Student: The target is an ACT domain-containing protein from an unclassified Kitasatospora, possibly just one domain of it. The binder is a 66-residue minibinder.

Target sequence: METVVLVFRDSTVTLGRIAELLAPLGAVASEENLVSISTSGSRSYLVSVSDPEAEGLFDEWPTTLCPVSPVAAFSLDYRDPGIVLGIVESLAGRFEVLVDTNYGTVVPGGALVIDMLRGQDSPPTPPVGR

Starting binder: MSEEEVRRLYEEIVREIEEVIEQNPREGRILLRAAEIYPQAGIDAEEARELLEEVLERLERWEAWQ

Backbone model:
């Protein structure tokens, strides 16, 4: 199980709105704090990040991508990287979304490609400026 | 046994996550969110246990990198 972080510049984005948009992909809101997305016996989960700035989520993001508060942020736990692409593509069609891959890359949702999700031979890392 | 087993597994995992948080706050917060939310989401005890075991596997992978 791996994780990406989704950050929306529109702070009115909620798990409920995400579940409605992603319903064709099998998204179901269990409560107001979790969305499950089921695909062929593999499950993915979205969880709200209540205070991303307090957690230091953006501390090492490229300056040009750092969002202006307030934002809406979510942790997407997944097993199949192909599912992440489908989810992000649907969300990026409606919202401005940034994806932190948890392996040193932050991109706009429209720029996410599968190779960015395959860095699992190394430890998870926040984005770093070099 | 299911609910009690899940609770004991959760408590064990949280103790290990506290060590991860000290060394890598970002990864520790990701793991903690997973461990706290999954059992609460109306998911039955069998599925909750499965998800907590995946969190444990991820902890073991992180420890192997250290």
């Amino acid at each position: 199980m791996e994780t990406v972080v989704l950050v929306f510049r529109d702070s009115t984005v909620t798990l409920g709105r995400i579940a409605e948009l992603l319903a064709p992909l099998g998204a179901v809101a269990s409560e107001e704090n979790l969305v499950s997305i089921s695909t062929s016996g593999s499950r993915s989960y979205l969880v709200s990040v209540s205070d991303p700035e307090a957690e230091g989520l953006f501390d090492e993001w490229p300056t040009t991508l750092c969002p202006v508060s307030p934002v809406a942020a979510f942790s997407l736990d997944y097993r199949d990287p192909g599912i992440v692409l489908g989810i992000v593509e649907s969300l990026a069609g409606r919202f401005e979304v940034l994806v932190d891959t948890n392996y040193g890359t932050v991109v706009p949702g429209g720029a996410l490609v599968i190779d960015m999700l395959r860095g699992q031979d190394s430890p998870p890392t926040p984005p770093v400026g070099r | 046994m299911s609910e009690e087993e899940v609770r004991r597994l959760y408590e064990e995992i949280v103790r290990e996550i506290e060590e991860v948080i000290e060394q890598n706050p970002r990864e520790g917060r990701i793991l903690l969110r997973a461990a706290e939310i999954y059992p609460q989401a109306g998911i039955d005890a069998e599925e909750a246990r499965e998800l907590l075991e995946e969190v444990l596997e991820r902890l073991e992978r992180w420890e192997a990198w250290q």

Where do they meet?

Tutor: The binder's second and third helices lie against the target's strands and nearby loops, reaching its helical Glu55. All structures and outcomes here are computed predictions, not laboratory measurements.

Student: What happens with Arg26Val + Glu54Val?

Tutor: The modelled interface deteriorates sharply, leaving no reliable pose. Arg26, in helix 2, has salt-bridged the target's Asp100, and Glu54, in helix 3, its Arg79. Valine can form neither bridge, though the two swaps cannot be judged separately.

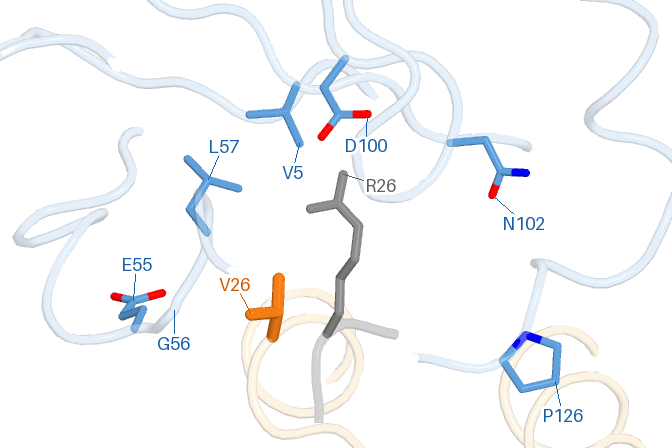
Arg26Val near the target's Asp100 and Asn102, with the old side chain gray, the new one orange and target residues blue. The close-ups each come from a single predicted structure, whose polar contacts are dashed; the description keeps to bonds found in a majority of the models.

Student: And Arg58Gln, in helix 3?

Tutor: Again the modelled interface deteriorates badly, and the binder's placement becomes uncertain. The arginine hydrogen-bonds to the target's Thr3. Glutamine is polar too, but may lack the necessary reach or charge.

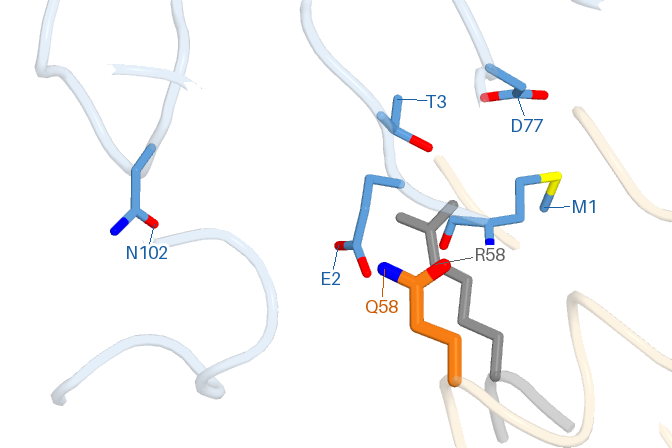
Arg58Gln beside the target's Met1, Glu2 and Thr3.

Student: What about Arg58Lys?

Tutor: The modelled interface deteriorates, though less severely. Lysine trades the bond with the target's Thr3 for a salt bridge to its Glu2. Positive charge alone apparently cannot replace arginine's branched hydrogen-bonding tip.

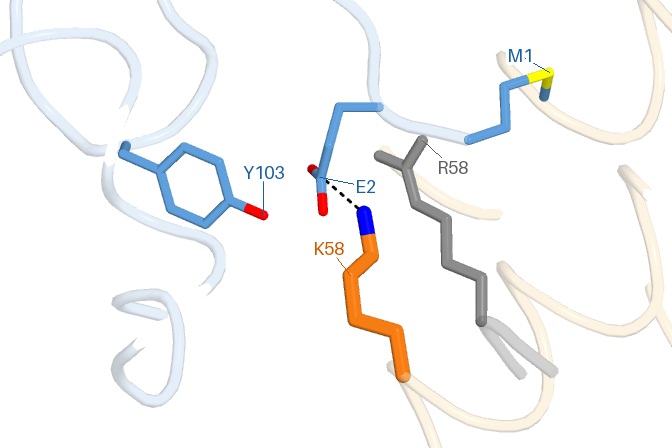
Arg58Lys near the target's Met1 and Glu2, with the old binder laid onto the new pose.

Student: And Arg58Asn?

Tutor: It deteriorates too. The pose shifts, and asparagine bonds to the backbone of the target's Met1 instead of Thr3. Being shorter than glutamine yet faring better, it shows that length alone doesn't explain this position.

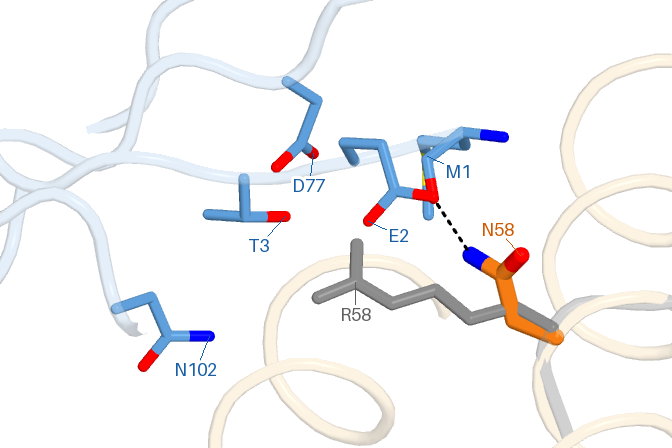
Arg58Asn with the target's Met1, Glu2 and Thr3.

Student: How does Glu27Lys + Arg61Phe fare?

Tutor: There is a steep deterioration in the modelled interface, with no dependable pose. Helix 2's Glu27 rests on the target's Pro124, while helix 3's Arg61 bonds to its Met1 backbone and Glu2. Either the charge reversal or the loss of arginine's bonds could be responsible.

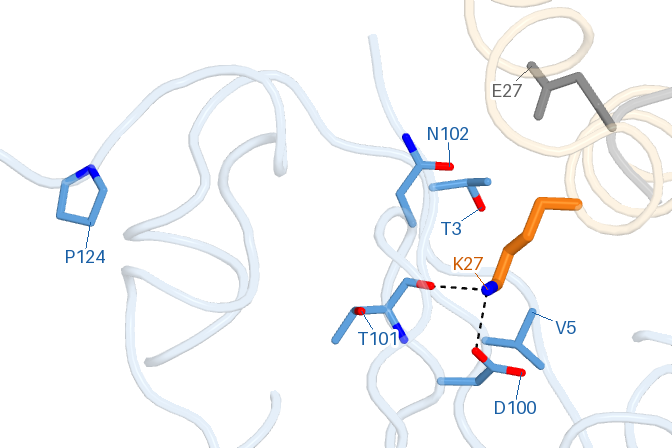
Glu27Lys near the target's Asn102 and Pro124.

Student: What does Glu47Arg do in helix 3?

Tutor: The modelled interface holds roughly steady. A salt bridge to the target's Arg43 and a hydrogen bond to its Tyr45 give way to like charges side by side, and the binder's Tyr38 loses contacts. Binder Ile37 gains packing on that Tyr45, but the contacts don't really explain the tolerance. The starting design remains the running best.

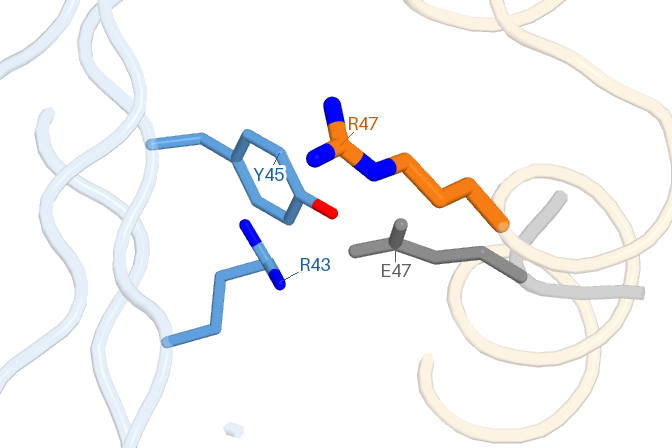
Glu47Arg facing the target's Arg43 and Tyr45.

Student: And Ile37Thr, in helix 2?

Tutor: The modelled interface improves, making this the running best. Isoleucine touches the target's Asn33, Leu34 and Val47, whereas threonine keeps only Val47. A smaller, more polar side chain may sit more comfortably here, though lost contacts alone don't explain a gain.

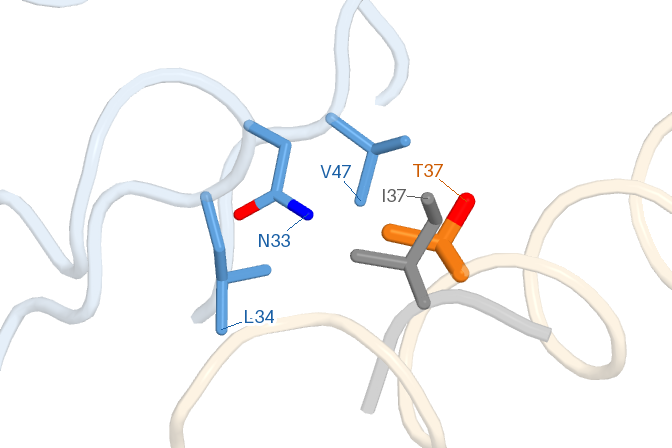
Ile37Thr beside the target's Asn33, Leu34 and Val47.

Student: With Thr37 carried forward, what about Glu54Thr?

Tutor: That swap makes the modelled interface deteriorate. Glutamate lies against the target's Met1 and salt-bridges its Arg79, while threonine hardly reaches either. Length and negative charge both seem useful.

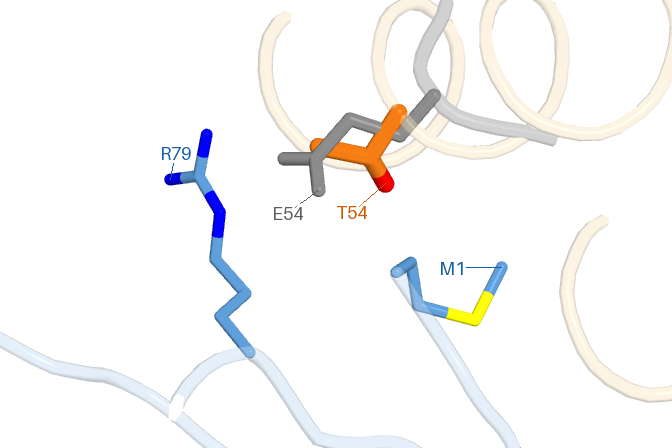
Glu54Thr with the target's Met1 and Arg79.

Student: And Ile30Ala, in helix 2?

Tutor: Here too the modelled interface deteriorates. Isoleucine covers the target's Thr3, but alanine finds no lasting contact, probably leaving a gap. The binder's Arg26 also loses its bond to the target's Asn102.

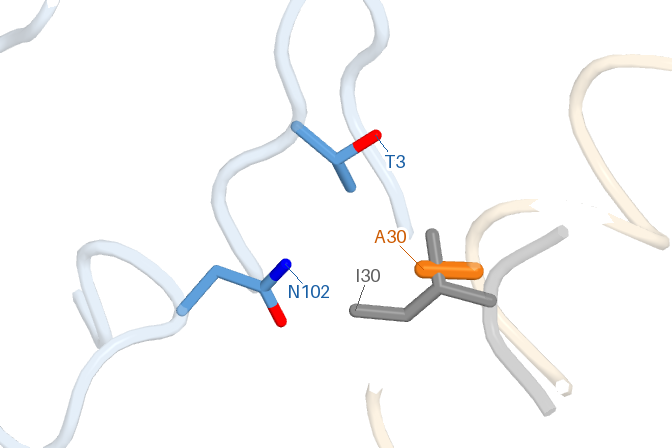
Ile30Ala near the target's Thr3 and Asn102.

Student: What comes of Pro39Leu?

Tutor: An improvement in the modelled interface, and a new running best. Neither residue touches the target consistently, so the effect is presumably indirect: leucine suits a helix better than proline and may settle helix 2. Neighbouring Tyr38 gains packing on the target's Met1 and Asp77, and binder Glu54 bonds to that Met1's backbone.

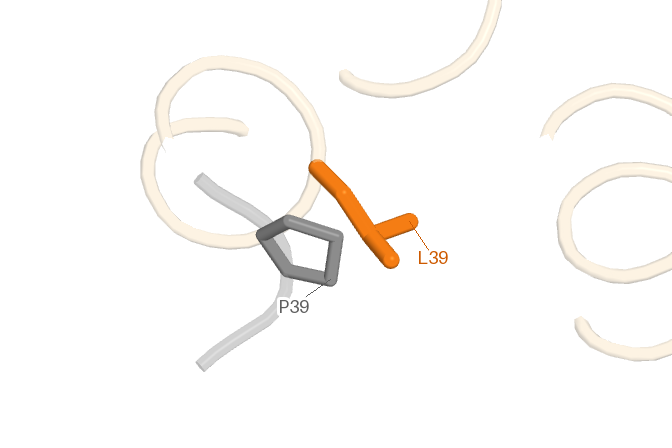
Pro39Leu, with no target residue close enough to be drawn.

Student: Keeping Thr37 and Leu39, what about Leu51Val in helix 3?

Tutor: The modelled interface deteriorates sharply. Valine still touches the target's Tyr45, as leucine does, but binder Arg58 loses the bridge it has by now formed to the target's Asp77, and Glu54 loses its backbone bond. Shorter and less helix-friendly, valine may seat this helix differently.

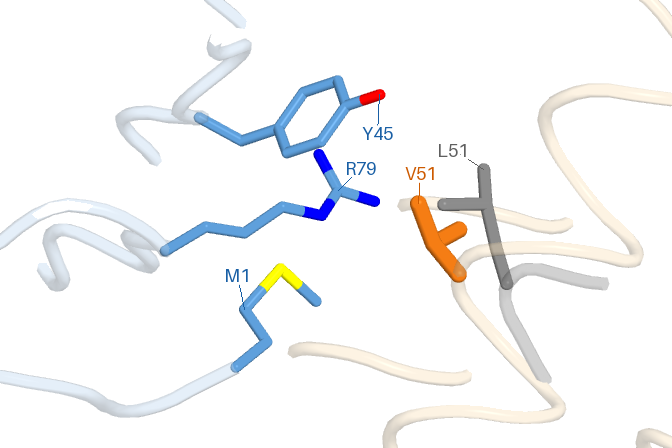
Leu51Val with the target's Met1, Tyr45 and Arg79.

Student: And Glu27Asn + Arg58Lys?

Tutor: A large deterioration of the modelled interface follows, and the pose moves. Asn27 gives up glutamate's contacts with the target's Asn102 and Pro124 for only glancing ones. Lys58 keeps the bond to its Met1 backbone but loses Glu2, Thr3 and Asp77. This step alone cannot divide the blame.

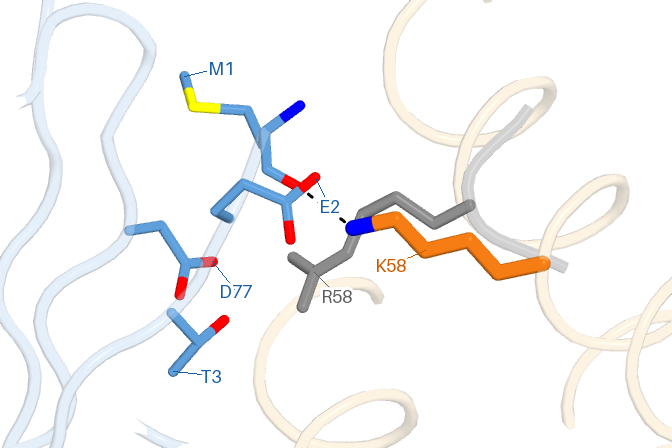
Arg58Lys, from the paired swap, near the target's Met1, Glu2, Thr3 and Asp77.

Student: What about Arg58Lys alone on this running best?

Tutor: The modelled interface deteriorates, but less than with the pair, suggesting that Asn27 adds to the harm there. Lysine bonds to the target's Met1 backbone and Glu2, yet misses Thr3 and Asp77, which arginine engages together.

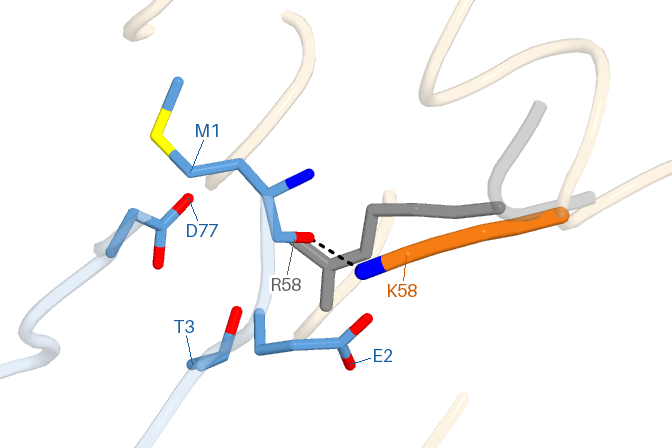
Arg58Lys alone, with the target's Met1, Glu2, Thr3 and Asp77.

Student: And Leu51Asn?

Tutor: Here the modelled interface deteriorates greatly. Asparagine abandons the target's Tyr45 to hydrogen-bond with its Arg79, and both Tyr38 and Arg58 of the binder lose their bonds to the target's Asp77. Taken with valine, this suggests that leucine's shape matters as well as its hydrophobicity.

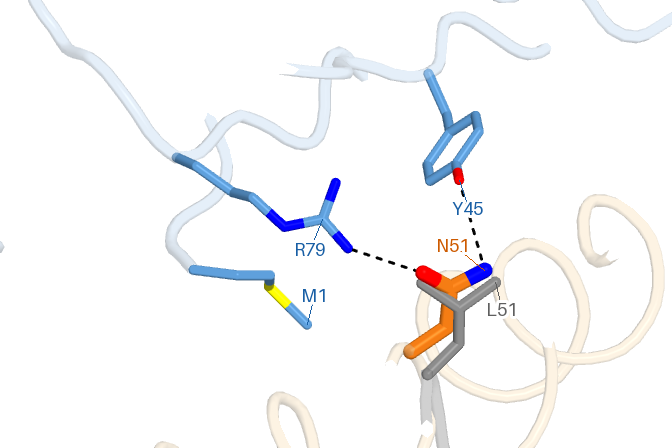
Leu51Asn near the target's Tyr45 and Arg79.

Student: How does Arg26Pro + Leu51Phe turn out?

Tutor: The modelled interface deteriorates drastically, and no trustworthy pose emerges. Proline cannot supply arginine's bonds to the target's Asp100, Asn102 and Leu57 backbone, while phenylalanine might crowd its Tyr45. Either could be the cause.

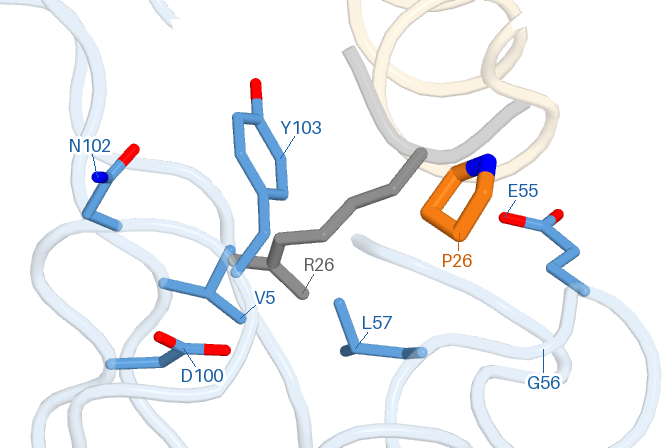
Arg26Pro near the target's Leu57, Asp100 and Asn102.

Student: And Glu27Asp + Arg29Asn, both in helix 2?

Tutor: The modelled interface improves, so both swaps join the running best. Asp27 leaves the target's Asn102 and Pro124 and just grazes its Arg130. Asn29 keeps arginine's packing on the target's Glu55 and adds a bond to its backbone. The pose shifts, bringing binder Arg26 and Ile30 onto the target's Leu57, and Trp65 onto its Pro126. Shorter side chains may let the helix nestle closer, but neither swap can be credited alone.

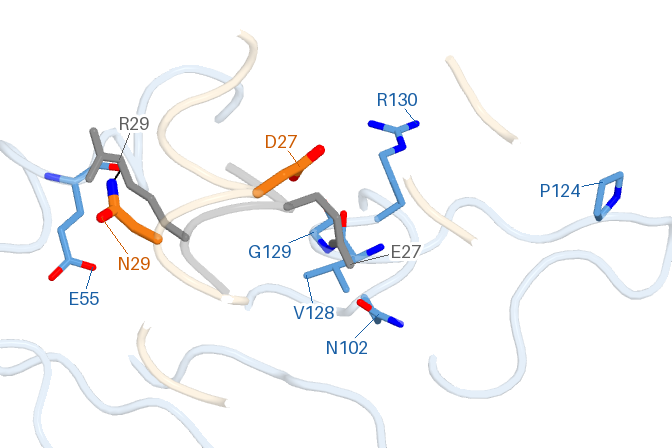
Glu27Asp + Arg29Asn with the target's Glu55, Asn102, Pro124 and Arg130.

Student: Which design is best overall?

Tutor: The one carrying Glu27Asp + Arg29Asn + Ile37Thr + Pro39Leu. Its modelled interface is confidently predicted and greatly improved over the start.

Final binder: MSEEEVRRLYEEIVREIEEVIEQNPRDGNILLRAAETYLQAGIDAEEARELLEEVLERLERWEAWQ

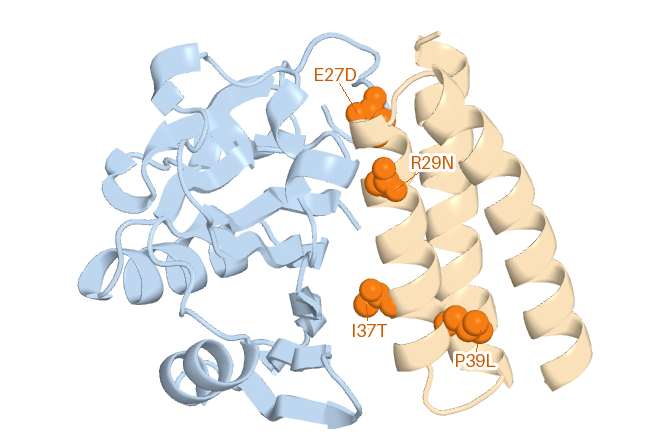
The final complex, with the target pale blue, the binder pale orange and side chains that differ from the start as orange spheres.

Student: So what does this target want from a binder?

Tutor: The predictions favor long charged side chains around the start of the target's chain: binder Arg58 for its Thr3 and Asp77, and Glu54 for its Met1 and Arg79. They favor hydrophobic bulk at binder position 30, over the target's Thr3 and Leu57, and leucine at 51, although Leu51 is not among the final pose's contacts. Threonine suits 37, leucine suits 39, and Asp27 with Asn29 works as a pair.

Binder Arg26 and Arg61 bridge to the target's Asp100 and Glu2, but are changed only alongside other swaps. Binder Arg33, Tyr38 and Trp65 meet its Glu55, Asp77 and Pro126 respectively, and go untested. Binder position 47 tolerates a charge reversal.

The predictions argue against replacing Arg58, even with lysine, shrinking Ile30 or Glu54, putting valine or asparagine at 51, and keeping proline at 39.